# A nanobody against a Bacteroidota helix-turn-helix protein

The nanobody covered a mostly helical surface on a helix-turn-helix domain protein from Bacteroidota. On one side, a helix ended in a short loop. On the other, a helical stretch displayed hydrophobic and acidic side chains. All structures and outcomes here were computed, so they reflect a model's view of the interface and no laboratory measurement.

Target sequence: MELTNVEILEAARKRTDKTQADVAKALGISLPTYNRWIKGGNFDDVMLVHADILEELLKVKFSVIHTEKGRGVKITMA

Starting nanobody: QVKLEESGGGSVQAGGSLRLSCAASGHISSRGNRGWFRQVPGKEREGVARISRSTGAAWYADSVRDRFTISQDNAKNTVYLQMNSLKLEDTAIYYCTLFQLRRGSTVTTIEVWGQGTQVTVSS

A model of the two together, with the target as the first chain:
């Protein structure tokens, strides 16, 4: 498993034929904000707060995992 | 129809606290998120805080982190914003929001906004 969470999410977006603008609109944010989100820090909180929409929109499942640095997120294709 | 009603706004001196409430009525999915935006007249709305309905995970804008706390009571379909250590720059109209996917659609969100409640912080 070599993909980052951002790469997995972007692969899911492409597989489901959603544009980045489609995702941004579904989350209630601008496209530039979406782009900063996928490149920025604190990505796990952003994913978890939007998980209900992202799972349905992109056909993924988010799972909470526990690491040495605390709570993290694992993304699998649904 | 989903409707949102804010309450709890008002005037307070800098350093004080307010608690905003937002009750939702109508058909509310158990999945989605709730949150708060604010707007200073003449400027664009900015996100303040959001909370996942299903998980309780929360997000905060950097400008309010550690001062504001979002919480929810799903049994009452109500979300709260506890605002502590208020500053002059927190003066704005605060809008509660609800986002959920429209039933029967893979891309369309139901996006609902409240009417807004004024928060005024004075020195």

Numbering runs sequentially along each chain, without an antibody scheme. All mutations were in the binder, and each mutant was built on and compared with the template, the best design up to that point.

## CDR2 and its neighboring loops

R50→Q replaced an arginine that hydrogen-bonded to target H50 and to the backbone of target L27 and G28. The modeled complex suggested that this greatly loosened binding. No reliable pose emerged. Glutamine is shorter and uncharged, and probably could not bridge the same partners.

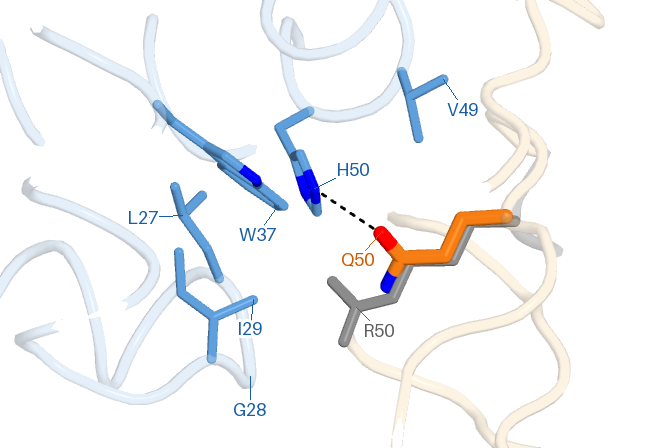
R50→Q near target L27, G28 and H50, with the old side chain gray, the new one orange and target residues blue. Each close-up shows one of several predicted models, with close polar atoms joined by dashes; a bond that most other predictions lack is treated as absent in the text.

R50→F/V107→I changed the same arginine along with a CDR3 valine resting against target K18 and L57. The predicted interaction suffered badly, and the binder could not be placed with confidence. A phenyl ring cannot donate arginine's hydrogen bonds, though V107→I may also have contributed.

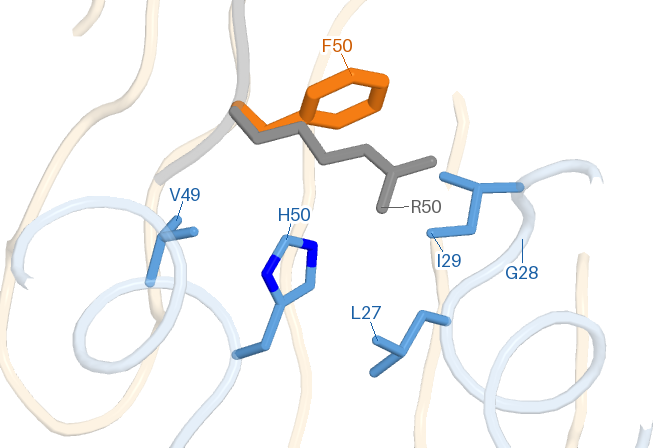
R50→F, laid onto the template's pose, near target L27, G28 and H50.

I51→P/A58→T altered two CDR2 residues that only grazed target V49, with A58 also brushing target D45. For predicted binding, the pair was highly detrimental. The pose became uncertain, which such faint contacts did not explain. Proline may have distorted the backbone beside binder R50.

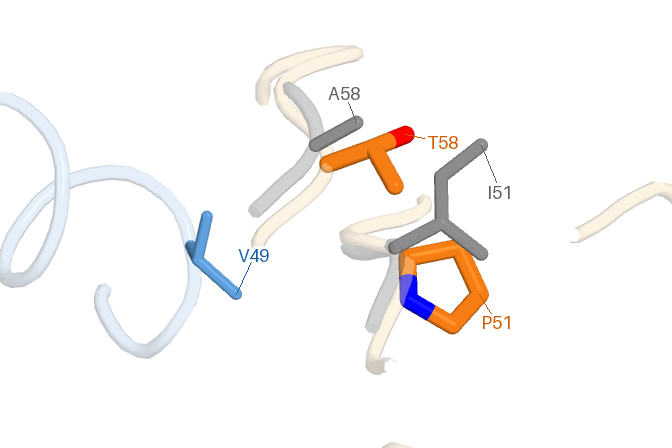
I51→P/A58→T near target V49.

## Around target D52

G32→R/R53→Y replaced a glycine whose backbone hydrogen-bonded to target D52 and an arginine that scarcely reached it. Put simply, the mutant was expected to stick far less tightly. It had no dependable pose. A large side chain at 32 may have crowded CDR1, but the two mutations were not separated.

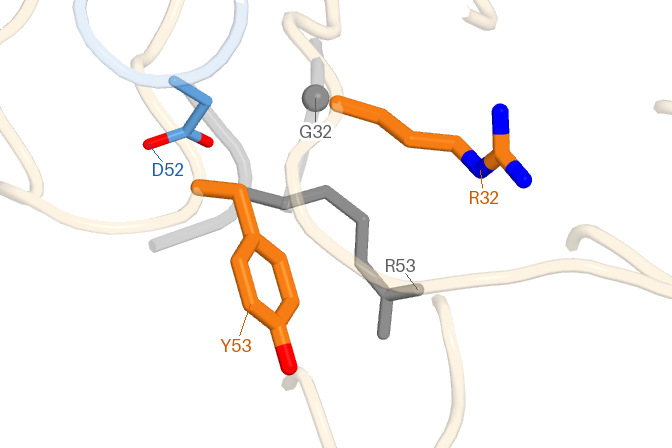
G32→R/R53→Y near target D52.

R31→K changed a CDR1 residue that lay against target D52 and formed salt bridges with it and target E55. The predicted effect was binding neither stronger nor weaker, and the template was kept. Lysine still rested on D52 and paired with target E56 instead, suggesting that this acidic patch accepted either long cation.

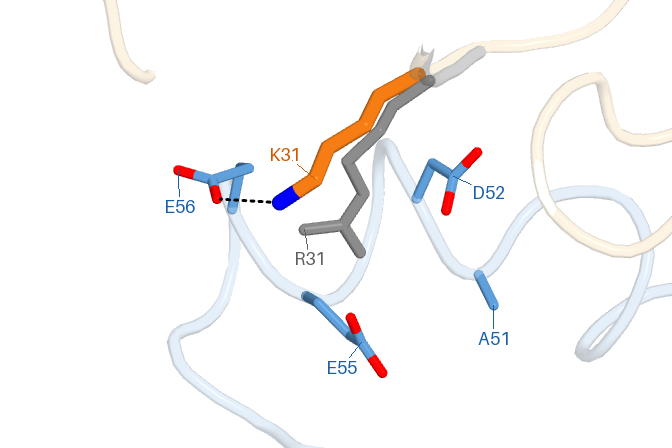
R31→K near target D52, E55 and E56.

## The target loop and the helices beside it

R50→V removed the side chain bonded to target L27, G28 and H50. If tested, it would be expected to come out far behind the template. No convincing pose was found, presumably because valine had neither the reach nor the hydrogen-bond donors.

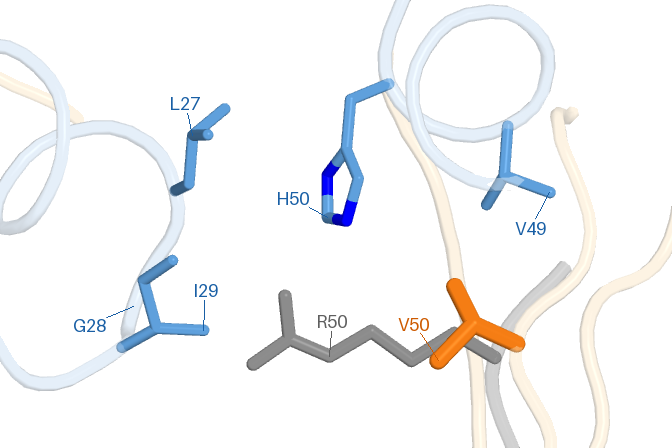
R50→V near target L27, G28 and H50.

Q100→M/T109→F changed two CDR3 residues. Q100 had no consistent target contact, while T109 hydrogen-bonded to the backbone of target A26 and nestled against A26 and I53. The model suggested that the pair loosened binding. The pose was unresolved. Trading a small hydroxyl-bearing side chain for a bulky ring was the more plausible cause, though it was not tested alone.

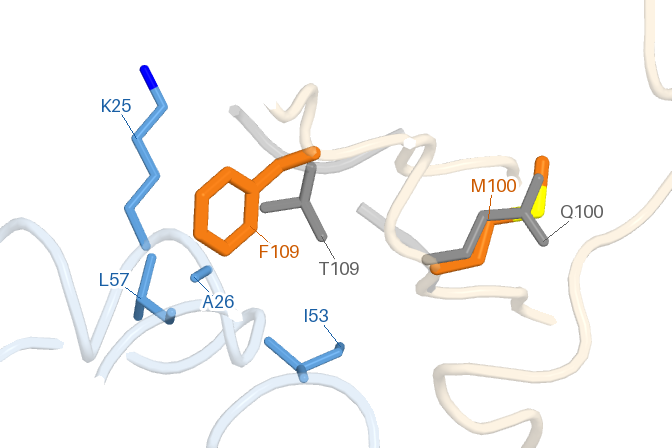
Q100→M/T109→F, laid onto the template's pose, near target A26 and I53.

## CDR1 and CDR3 along the acidic helix

R31→G/G32→T replaced the arginine paired with target D52 and E55 and the glycine bonded to D52. The computed interaction suffered. Both new residues only skimmed the target. Binder S30 gained a hydrogen bond to target E56, and binder S52 and R53 to target D52, but binder R50 lost its backbone bonds to the target loop. The new bonds apparently did not make up for the losses.

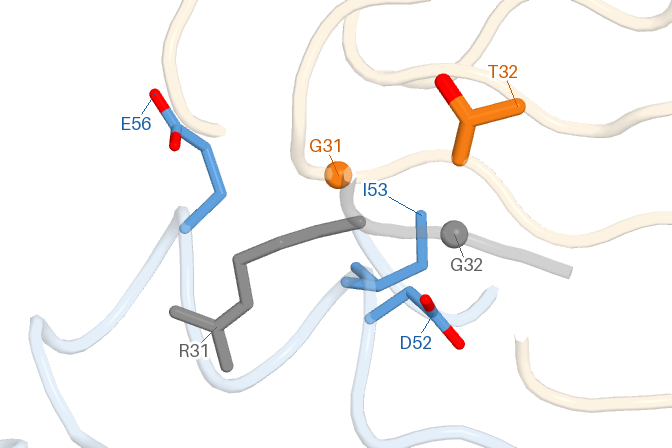
R31→G/G32→T near target D52, I53 and E56, with the old binder laid onto the new pose.

N33→V/R103→Y changed an asparagine that lightly touched target V49, H50 and I53, and an arginine with no lasting contact. For predicted binding, the pair was beneficial, and it became the template. V33 packed against target V49 and H50, Y103 lay against target E56, and binder A57 gained contact with V49. Valine probably suited that partly hydrophobic spot better than an amide, but neither mutation could be credited alone.

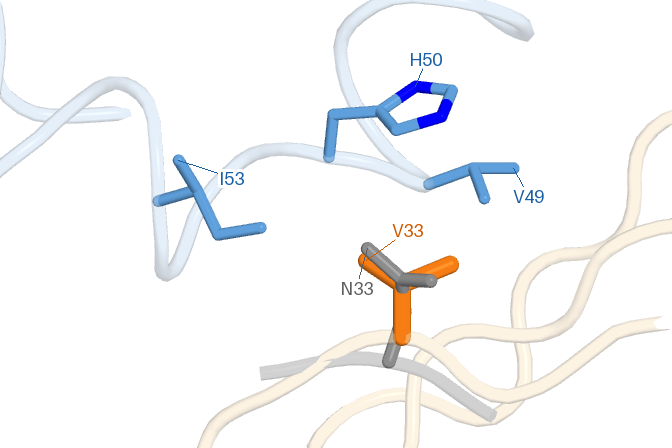
N33→V near target V49, H50 and I53.

L101→D replaced a CDR3 leucine lying across target I53 and E56. In short, the mutant was predicted to stick much less tightly. It yielded no trustworthy pose. Aspartate probably both removed hydrophobic cover from I53 and brought a negative charge toward the acidic patch.

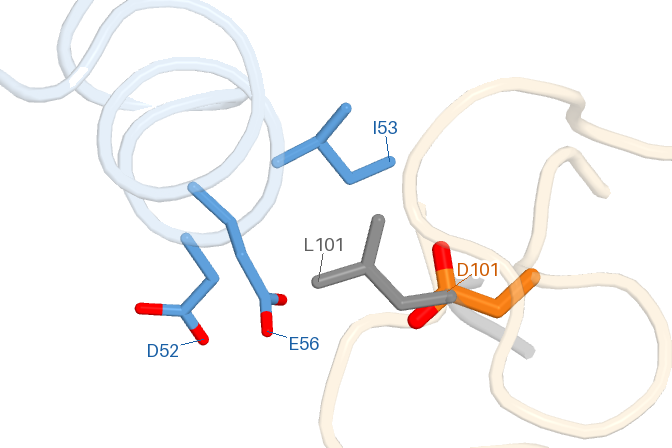
L101→D near target D52, I53 and E56.

## Binder positions 31, 50, 54 and 99

R50→I/F99→N changed both the arginine bonded to target L27, G28 and H50 and the phenylalanine resting on L27 and G28. The expected effect was much weaker binding. The model could not settle on a pose, perhaps because polar and nonpolar contacts with the loop were removed together.

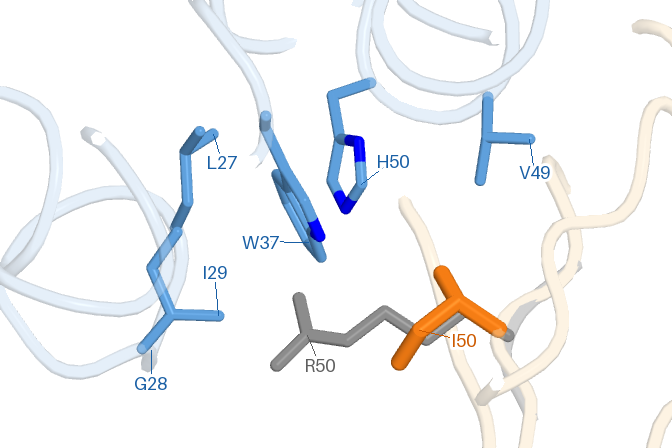
R50→I, laid onto the template's pose, near target L27, G28 and H50.

R31→I replaced the arginine that, in this template, bonded to the backbone of target D52 and formed salt bridges with D52 and E55. In a test, it would be expected to fall behind the template. Isoleucine packed on target D52 and I53, but the salt bridges vanished, as did the bond from binder G32 to D52, and several outlying contacts rearranged. Hydrophobic contact seemed an incomplete substitute for charge.

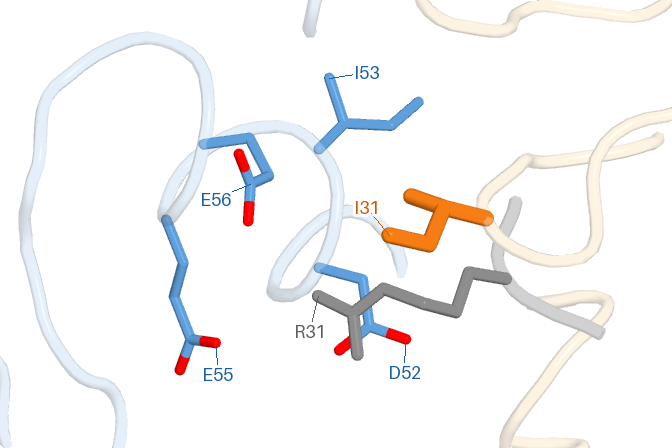
R31→I near target D52, I53, E55 and E56.

R50→M/F99→H again changed the two residues holding target L27 and G28. The modeled complex pointed to looser binding. Both new side chains touched target G28, and H99 hydrogen-bonded to the backbone of target K25. However, arginine's hydrogen bonds were gone, and binder R31 lost both salt bridges, suggesting that changes at the loop disturbed the hold on the acidic helix too.

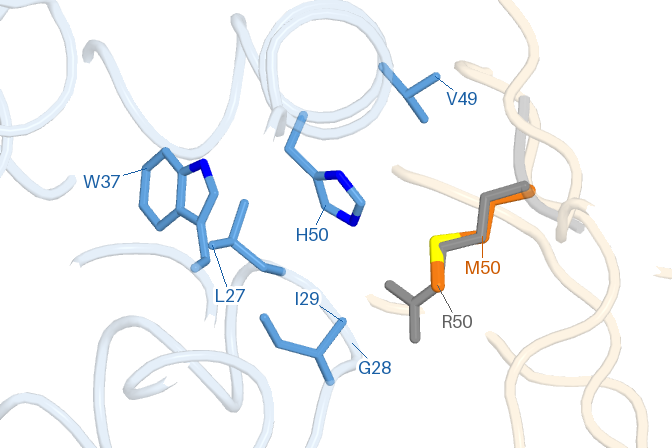
R50→M near target L27, G28 and H50.

S54→Y replaced a CDR2 serine hydrogen-bonded to target D52. The predicted interaction suffered severely. Tyrosine hardly met D52, and binder R50 lost its bond to target G28. The ring probably held its hydroxyl too far out to stand in for serine's.

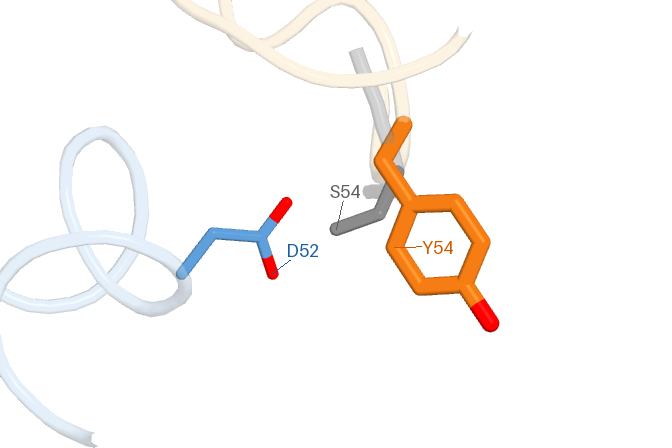
S54→Y near target D52.

S54→D/F99→T changed that serine together with the phenylalanine on target L27 and G28. For computed binding, the combination was detrimental. The pose shifted, with T99 against target A26 and I53 and D54 close to the like charge of target D52. Binder R31 lost its salt bridges. Repulsion was a plausible cause, although the smaller residue at 99 may have shared in it.

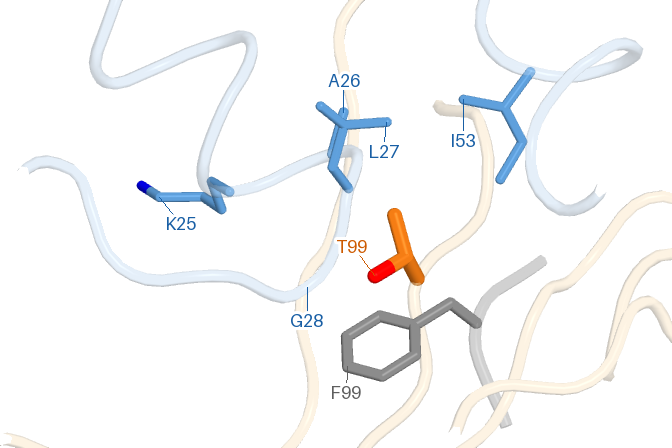
F99→T near target A26, L27, G28 and I53.

R31→G, on its own, removed the side chain paired with target D52 and E55. Put plainly, the binder was predicted to stick far less tightly. Glycine made only a glancing contact with D52, and new packing of binder V107 on target E56 did not compensate. Glycine offered neither lysine's charge nor isoleucine's packing, which may explain the size of the loss.

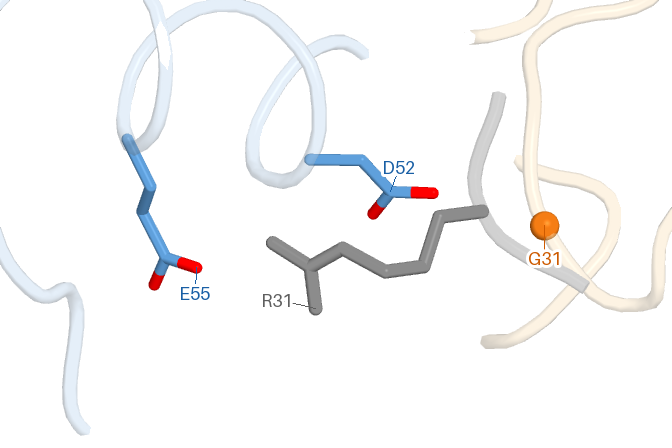
R31→G near target D52 and E55.

F99→L replaced the ring lying on target L27 and G28. The predicted effect was stronger binding, and the mutation was carried forward. Leucine kept L27 and reached target I53 in place of G28, while binder G32 lost its bond to target D52. A branched aliphatic side chain may have fitted between the two hydrophobic residues better than a flat ring.

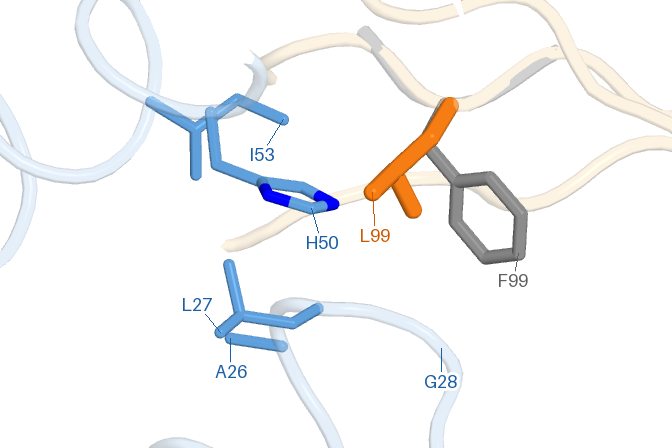
F99→L near target L27, G28 and I53.

## The overall interface

The best design carried N33→V/F99→L/R103→Y. It was predicted to bind far better than the starting nanobody, although its modeled interface was only moderately confident.

Final nanobody: QVKLEESGGGSVQAGGSLRLSCAASGHISSRGVRGWFRQVPGKEREGVARISRSTGAAWYADSVRDRFTISQDNAKNTVYLQMNSLKLEDTAIYYCTLLQLRYGSTVTTIEVWGQGTQVTVSS

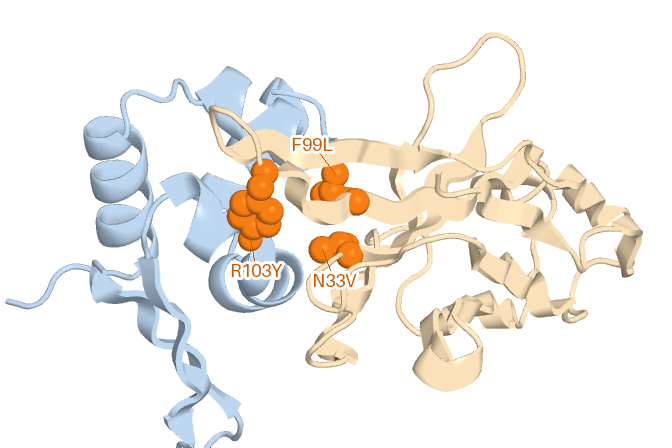
The final complex, with the target pale blue, the binder pale orange and side chains that differ from the start as orange spheres.

The predictions favored arginine at binder position 50, bonded to target H50 and the backbone of L27 and G28. Every mutant lacking it fared worse. At the acidic patch of target D52, E55 and E56, they favored a long cation at binder position 31 and a small hydrogen-bond donor, serine, at 54.

Between these polar anchors, they favored aliphatic side chains: binder L99 on target L27 and I53, and binder L101 on target I53 and E56. Binder V33 on target V49 and H50 fitted this pattern, though it arrived with Y103, whose contact was no longer prominent in the final model. Binder T109 remained bonded to target A26.

The predictions argued against aspartate at binder position 101, tyrosine at 54 and loss of the charge at 31. On evidence from paired mutations only, they also discouraged aspartate at 54, proline at 51 and bulky residues at 32 or 109.